Changes to an antibody Fv against a cytochrome c domain protein

The binder covered a mostly helical surface of a cytochrome c domain-containing protein from Sphingobacteriaceae, together with adjoining strands and loops. Acidic side chains were scattered across this surface, among polar residues and small hydrophobic patches.

Target sequence: MRNHYLYTCAALLSLYLVFHSCQHEQAIRTAQYAVNGQKLYVANCQNCHGTKGEGLGGLYPPLTDSLFLNTHREQLACMVKNGLSGPIEVNGQVFDTEMPANPALAPIEIAYLLTYIGNSFGNTMGIFSLEEIQAALAACEADNR

Starting Fv: VH: QVQLQESGPGLVKPSETLSLTCTVSGFPVKFYNWHWVRQAPGKGLEWLGVIFVNGKTIYNTPFTSRLTISVDTSKNQFSLKLSSVTAADTAVYYCARKRLSAFRHWGQGTLVTVSS VL: EIVLTQSPDFQSVTPKEKVTITCRASQSVFRNLHWYQQKPDQSPKLLIKHASTLMSGIPSRFSGSGSGTDFTLTINSLEAEDAATYYCQQSLKLPYTFGQGTKLEIK

Here is the predicted structure of the unmutated complex.
């Protein structure tokens, strides 16, 4: 009886450790993308959106609104590459300042950048893979045709 | 070209669960948010809910206790389950994908009748 | 929830005439207002996105205007194939909502 409890506990502990190892690997990959993305954020985004993604009053929206980012996930690559104009509602507040384009950013750089944004500032969106970004950019052009 | 195709039983008994599948062609299901919309006979369009890329779901208020939307990436499909159905749930059900704020892609729709 | 009210509910129209359909939102949706055409036994078809952007392949007789709370869909010279039900839809806030529809018939 006592030996069965020990074997059962050891089996459950082993299963628990394997499960957590898989989660740890996914988190490492996301963090690797985010490290590269942070450099791109500082260079291209931070002057408007702030070091903590806080934005600036009524002028530049915060990047802390996880519902906005998730709702618009498939458009985020297009917004970064091509810019954004016209009023949007973020965090219950309206913003109408034009966001400039970044036409020199390669798809992999957009993947890094969005992974940083999507997993910083209170967001937990997971990795933005190169494949996802390539599909998003191609779909932007197809929708206009 | 994107193609969305609804499939499932056209007749469901009251109190049972309505179950539909949308098969997606032309896009990987795992990269996009997916929506369900319905239309009762002779009535307007009603948005039911969305499943986000990260697996989070948001349902329209009347359906929060009865609706489940899920994704099967291996089959490139997403699904709707609506429990405890009544005659008021008789409708044409559409799967849809939103692009740049608008529903650009719609399935052909499937009529589900709730009747004994 | 943002309520969209269309006007008129129904209109019988002579071919080649101008048709105007309005959509009023219960609060500002800015330009996050889209128009769909639905023919009998068909799925909705996106005509106009973001209040005024005509979708590829849609005839130029269709146009959209407005922002904020008041929006208009215009068909400048109605053709028989335009007999359908038209819906506005807002995409600013969840839950997404549709107008009740405007049915156009040919006189």
């Amino acid at each position: 009886m006592r030996n069965h409890y020990l074997y059962t506990c050891a089996a459950l502990l082993s299963l628990y450790l394997v499960f957590h190892s898989c989660q740890h690997e996914q988190a490492i990959r996301t963090a690797q993308y985010a490290v590269n993305g942070q450099k791109l954020y500082v260079a291209n985004c931070q002057n408007c959106h702030g070091t903590k993604g806080e934005g600036l009053g009524g002028l530049y929206p915060p990047l802390t609104d996880s519902l906005f980012l998730n709702t618009h996930r498939e458009q985020l690559a297009c917004m970064v590459k091509n810019g954004l104009s016209g009023p949007i509602e973020v965090n219950g507040q309206v913003f109408d300042t034009e966001m400039p384009a970044n036409p020199a950013l390669a798809p992999i750089e957009i993947a890094y950048l969005l992974t940083y944004i999507g997993n910083s500032f209170g967001n937990t969106m997971g990795i933005f893979s190169l494949e996802e970004i390539q599909a998003a950019l191609a779909a932007c052009e197809a929708d206009n045709r | 070209q994107v193609q969305l195709q609804e499939s499932g039983p056209g007749l469901v008994k009251p109190s049972e669960t309505l179950s539909l599948t949308c098969t997606v062609s032309g896009f990987p299901v795992k990269f996009y948010n997916w929506h369900w919309v319905r239309q009762a006979p002779g009535k307007g369009l009603e948005w039911l809910g969305v499943i986000f890329v990260n697996g989070k779901t948001i349902y329209n208020t009347p359906f929060t206790s009865r609706l489940t939307i899920s994704v099967d990436t291996s089959k490139n499909q997403f699904s709707l389950k609506l429990s405890s159905v009544t005659a008021a749930d008789t409708a044409v059900y559409y799967c849809a994908r939103k692009r740049l704020s608008a529903f650009r892609h719609w399935g052909q729709g499937t009529l589900v009748t709730v009747s004994s | 929830e943002i309520v969209l009210t269309q006007s008129p509910d129904f209109q019988s129209v002579t071919p080649k005439e101008k048709v105007t359909i309005t959509c009023r939102a219960s609060q500002s949706v800015f330009r996050n207002l889209h128009w769909y055409q639905q023919k009998p036994d068909q799925s909705p078809k996106l005509l106009i996105k973001h209040a005024s952007t005509l979708m590829s392949g849609i005839p130029s007789r269709f146009s959209g205007s407005g922002s904020g709370t008041d929006f208009t869909l215009t068909i400048n010279s109605l053709e028989a194939e335009d007999a359908a039900t038209y819906y506005c839809q807002q995409s600013l806030k969840l839950p997404y909502t549709f107008g009740q529809g405007t049915k156009l018939e040919i006189k």

Nothing here rests on binding measurements, as every structure and effect was predicted. H: and L: mark the binder's heavy and light chains, target residues have no prefix, and numbering is sequential along each chain. Each step was made on the template, meaning the best design so far, and compared with it.

Step 1 combined H:K98R, H:R104N and L:F30R, and predicted affinity decreased sharply. Both heavy-chain residues had only grazed the target, whereas L:F30 in CDR-L1 had rested on P87 and V94. A charged arginine may suit that nonpolar patch poorly, but the variant could not be placed reliably, so the cause stayed uncertain.

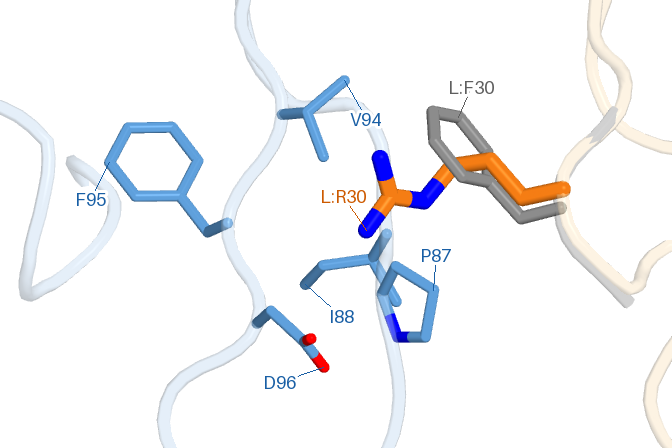
L:F30R overlaid on the template's pose near P87 and V94, with the old side chain gray, the new one orange and target residues blue. The close-ups each come from a single predicted structure, whose polar contacts are dashed; the text goes by what most predictions agree on, which may be fewer bonds.

Step 2, with H:Y32L, H:N33S and L:Y96R, was predicted to be severely damaging. In CDR-H1, H:Y32 had lain against E74 and H:N33 had hydrogen-bonded to the backbone of N70 and T71, while L:Y96 had brushed T71. Smaller CDR-H1 side chains might have weakened this hold, though no dependable binding mode emerged to show it.

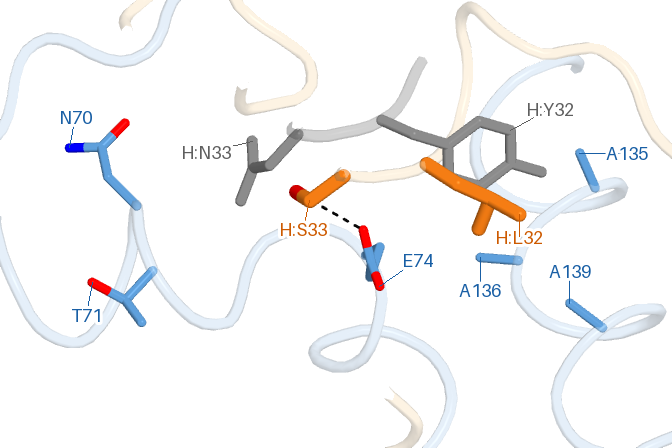
H:N33S and H:Y32L with N70, T71 and E74.

Step 3 introduced L:F30L, L:L92N and L:L94F, and the modelled interface improved greatly. The leucine at L:30 kept P87 and V94 and also reached I88. In CDR-L3, two scarcely engaged leucines gave way to an amide that hydrogen-bonded to E89 and a ring that packed against L67 and T71. Each seemed a closer chemical match to its surroundings, and all three entered the template.

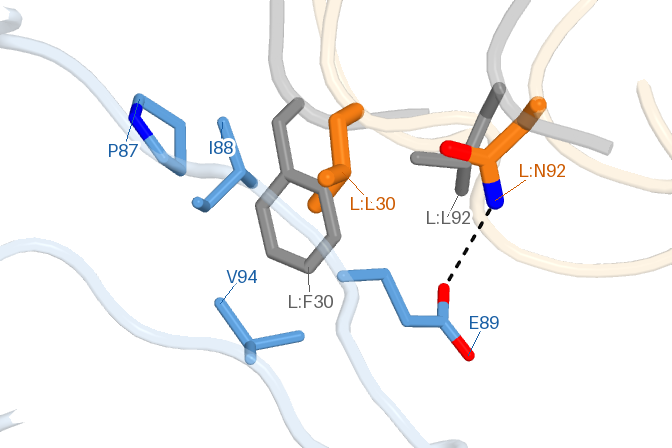
L:F30L and L:L92N beside P87, I88, E89 and V94.

With H:N54L, H:R97K and H:S101R in step 4, predicted affinity fell steeply. H:N54 had hydrogen-bonded to N70, H:R97 had formed a salt bridge with E74, and H:S101 had skimmed Q75. A leucine side chain cannot hydrogen-bond, and lysine has less reach than arginine, but without a trustworthy pose these explanations remained guesses.

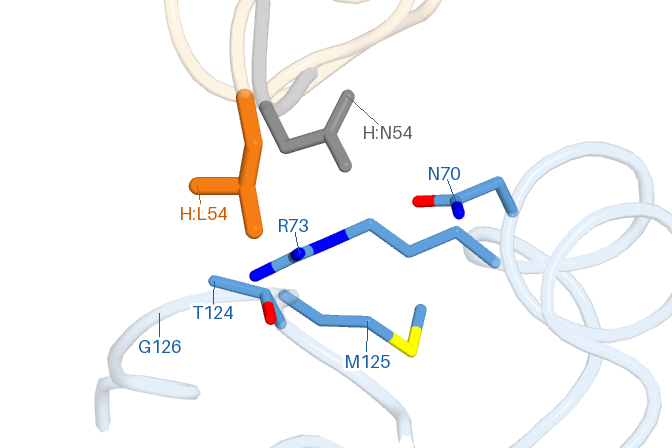
H:N54L superimposed on the template's pose near N70, T124 and M125.

Step 5 made H:R99G, L:N92L and L:F94L, which together were predicted to be tolerated. In CDR-H3, H:R99 gave up salt bridges to E74 and D143, and the glycine backbone bonded to Q75. The light-chain reversions lost the E89 hydrogen bond and most packing at L67 and T71. The binder shifted, bringing H:F27 and H:Y32 against A139, which perhaps compensated. The template was retained.

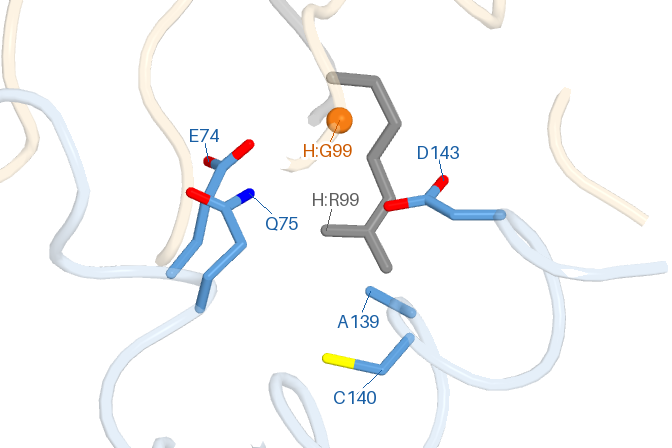
H:R99G among E74, Q75, A139 and D143.

Step 6 was H:K56E alone, and predicted affinity increased. This CDR-H2 lysine had made no lasting contact, while glutamate lightly met N70 and T124. Nearby, H:N54 exchanged its N70 hydrogen bond for packing on M125. The benefit may have come from the loop settling differently, since the glutamate itself touched so little. The change was carried forward.

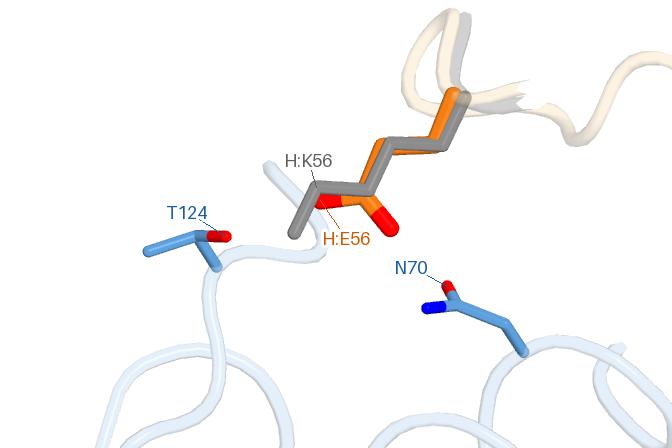
H:K56E near N70 and T124.

In step 7, H:V53I made the modelled interface deteriorate. Both side chains packed against R73, but H:N54 lost a hydrogen bond to the T124 backbone and returned to N70, while H:N33 gained bonds to T71 and E74. The extra methyl group possibly nudged CDR-H2 out of a better position.

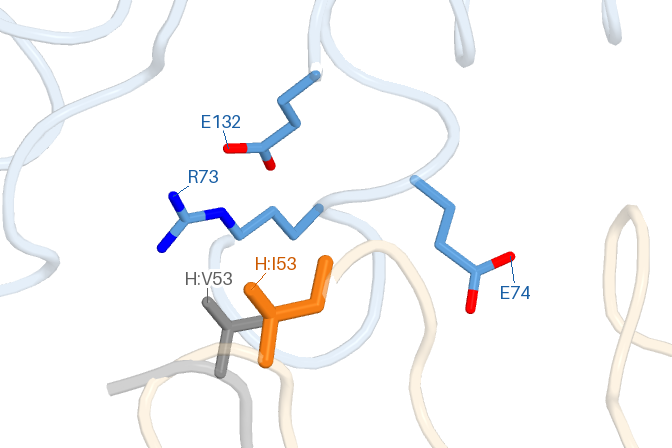
H:V53I with R73, E74 and E132.

Step 8 brought H:E56K, H:R99S and H:S101D, and left predicted affinity about level. The H:R99 salt bridges disappeared, as did the light contacts of H:E56 and the packing of H:N54 on M125. H:101 remained marginal beside target H72 and Q75. A new salt bridge from L:K49 to D143 may have offset the losses. The variant was not adopted.

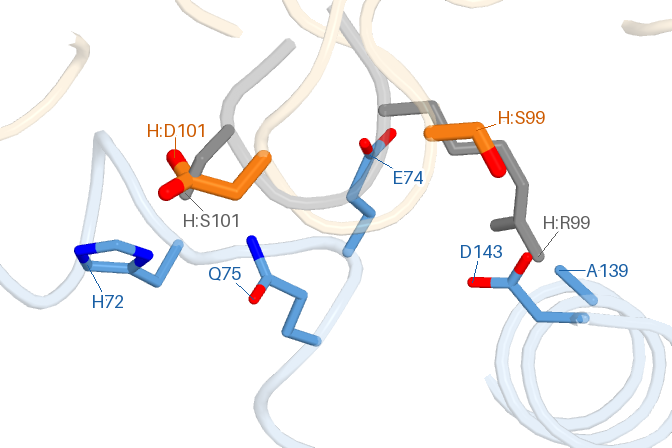
H:R99S and H:S101D near E74, Q75 and D143.

Step 9, comprising H:I58V, H:R99S and L:M55L, was predicted to be advantageous and became the template. H:58 grazed L67 before and after, and L:55 had no stable contact in either form. Serine at H:99 surrendered the salt bridges and the hold on A139, keeping just a faint touch on E74. These contacts did not explain the gain, though the arginine was evidently dispensable.

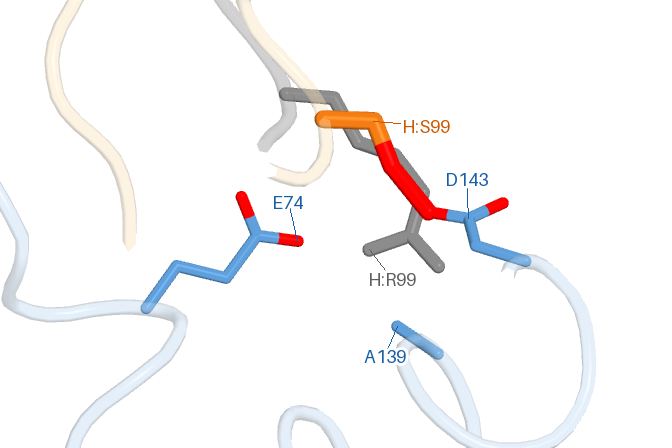
H:R99S with E74, A139 and D143.

After H:Y32N, H:N33S and H:S99N in step 10, predicted affinity decreased. H:32 still packed against E74, H:33 switched its hydrogen bonding from the N70 backbone to E74, and H:N99 bonded to D143. The binder moved, however, taking H:F52 from L67 and N70 to T71 and parting H:N54 from T124. The new polar contacts apparently did not repay that disturbance of CDR-H2.

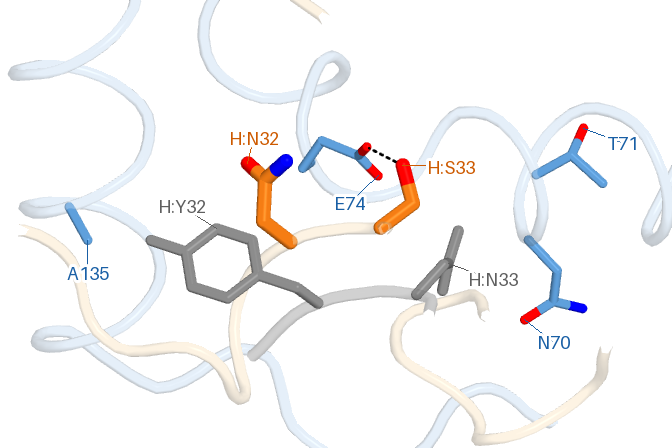
H:N33S and H:Y32N beside N70, T71 and E74.

Step 11 was the reversion L:L30F, and the modelled interface deteriorated badly. Leucine had fitted against P87, I88 and V94, whereas the ring lay on E89 and V94. Across the interface, CDR-H1 gained contacts at A135 and A139, but H:N54 lost T124 and M125, and H:L100 lost D143. This isolated change suggested that leucine's fit had contributed substantially to step 3.

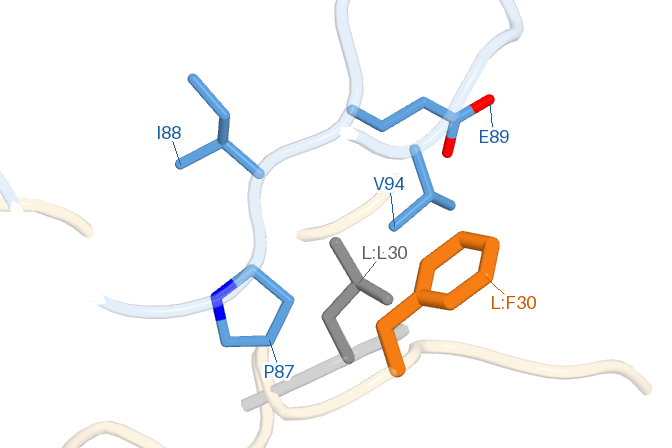
L:L30F at P87, I88, E89 and V94.

Step 12 joined H:N54W, H:R104G and L:K93N, with a large decrease in predicted affinity. In the template, H:N54 engaged T124 and M125, H:R104 had come to form a salt bridge with D143, and L:K93 paired with E89. The variant had no convincing placement. Crowding by tryptophan and the removal of positive charges facing acidic residues were both plausible causes.

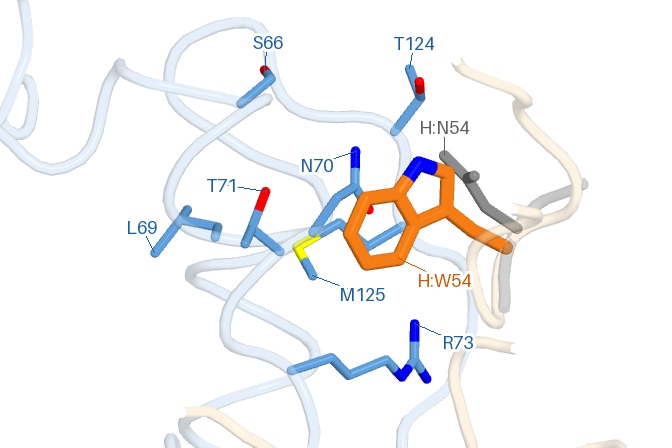
H:N54W overlaid on the template's pose beside N70, R73, T124 and M125.

H:Y32F, H:S99G and H:R104K, in step 13, were predicted to be damaging. Phenylalanine extended its packing beyond E74 to A135 and A139, and the glycine backbone bonded to Q75. Lysine bound the backbone of A142 and D143, while H:R97 took over the D143 salt bridge. The separation of H:N54 from T124 and M125, and of H:L100 from D143, may have outweighed these additions.

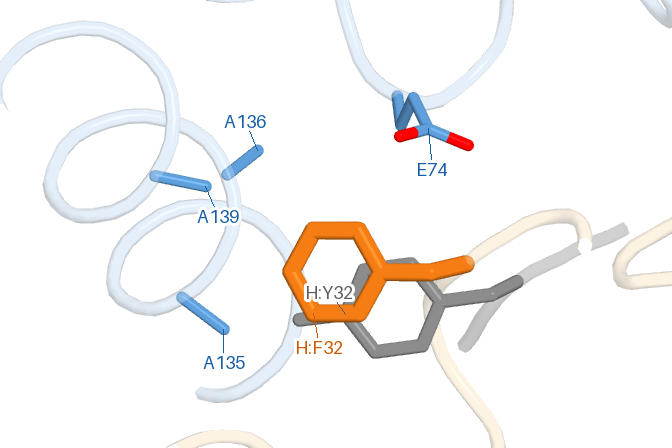
H:Y32F with E74, A135 and A139.

Step 14 made H:F31Y, H:Y32Q and H:R104Q, and predicted affinity dropped heavily. Tyrosine at H:31 preserved the packing on E131 and E132. The glutamines, however, hardly reached E74 and D143, where an aromatic ring and a salt bridge had been, and H:N54 left M125. Any of these losses could have mattered.

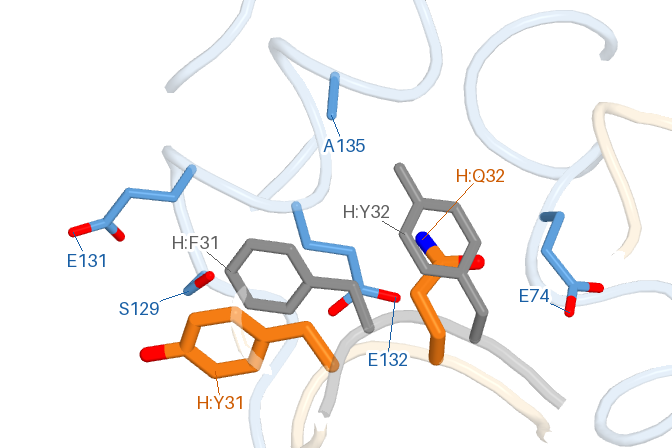
H:F31Y and H:Y32Q near E74, E131 and E132.

The framework change L:K49N, in step 15, was predicted to be tolerated. Lysine had only brushed D143, and asparagine made no persistent contact, so probably little was at stake. Elsewhere, H:N33 gained a backbone hydrogen bond to E74 and H:L100 came off Q75. The template kept its lysine.

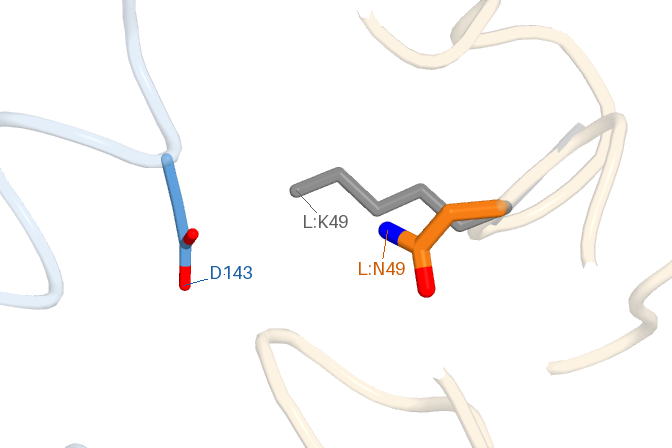
L:K49N and target D143.

Step 16 enlarged a CDR-L3 ring through L:F94W, and the modelled interface deteriorated. Phenylalanine had covered L67 and T71, but tryptophan merely grazed T71, and H:N54 again lost T124 and M125. Since leucine had also made little contact here, the site seemed best matched to a ring of phenylalanine's size.

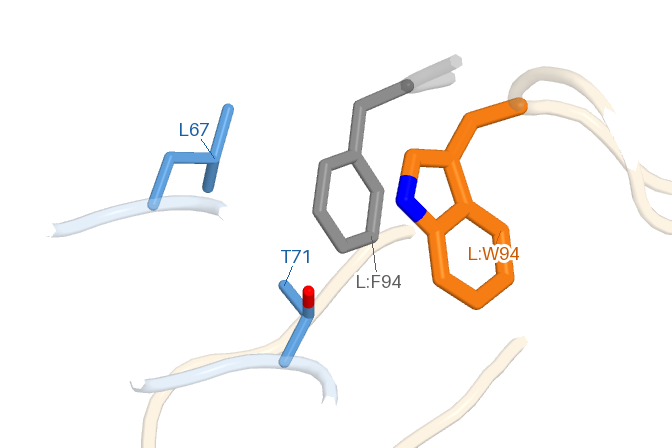
L:F94W beside L67 and T71.

Step 17 combined H:F52L, H:V58A and L:K93N, and predicted affinity decreased. H:52 moved from L67 and N70 to T71, alanine at H:58 no longer reached L67, and the salt bridge from L:93 to E89 vanished. The binder shifted, gaining contacts at A135 and A139 while H:N33 and H:N54 lost their bonds to the target backbone. The effects of reduced bulk and lost charge could not be separated.

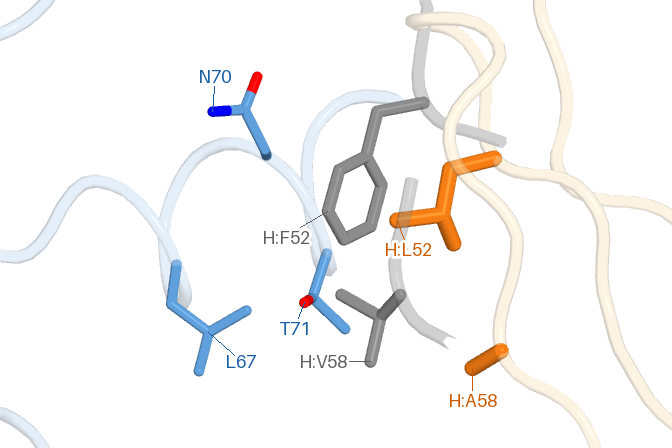
H:F52L and H:V58A with L67, N70 and T71.

The best design was the template from step 9, with a confidently modelled interface and a predicted affinity far above that of the start. It carried H:K56E, H:I58V, H:R99S, L:F30L, L:M55L, L:L92N and L:L94F.

Final Fv: VH: QVQLQESGPGLVKPSETLSLTCTVSGFPVKFYNWHWVRQAPGKGLEWLGVIFVNGETVYNTPFTSRLTISVDTSKNQFSLKLSSVTAADTAVYYCARKSLSAFRHWGQGTLVTVSS VL: EIVLTQSPDFQSVTPKEKVTITCRASQSVLRNLHWYQQKPDQSPKLLIKHASTLLSGIPSRFSGSGSGTDFTLTINSLEAEDAATYYCQQSNKFPYTFGQGTKLEIK

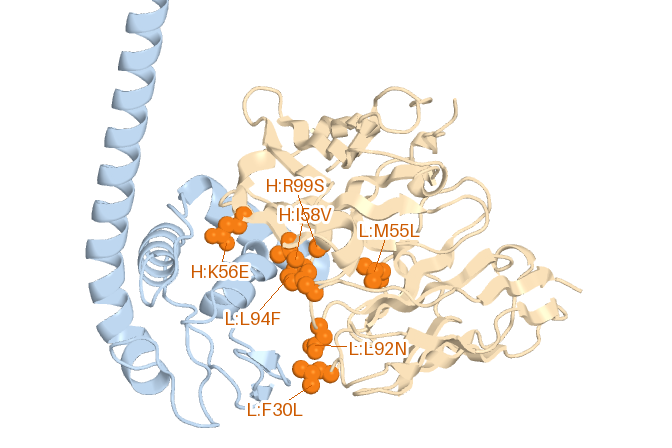
The final complex, with the target pale blue, the binder pale orange and side chains differing from the start as orange spheres.

In the light chain, the predictions favored leucine at L:30 against P87, I88 and V94, and phenylalanine at L:94 over L67 and T71, both supported by single changes. They also favored an amide at L:92 and a positive charge at L:93 facing E89, although these were only varied in combinations.

In the heavy chain, the favored interface had aromatic rings at H:31 on E131 and E132, at H:32 on E74, and at H:52 on L67 and N70. Asparagines at H:33 and H:54 bound the target backbone, arginines at H:97 and H:104 paired with E74 and D143, and H:L100 lay against Q75, C140 and D143. Glutamate was preferred to lysine at H:56, and serine sufficed at H:99. The predictions argued against extra bulk at L:30, L:94 and H:53, and against assuming that added contacts help, since several variants that gained them while pulling H:N54 from T124 and M125 fared worse.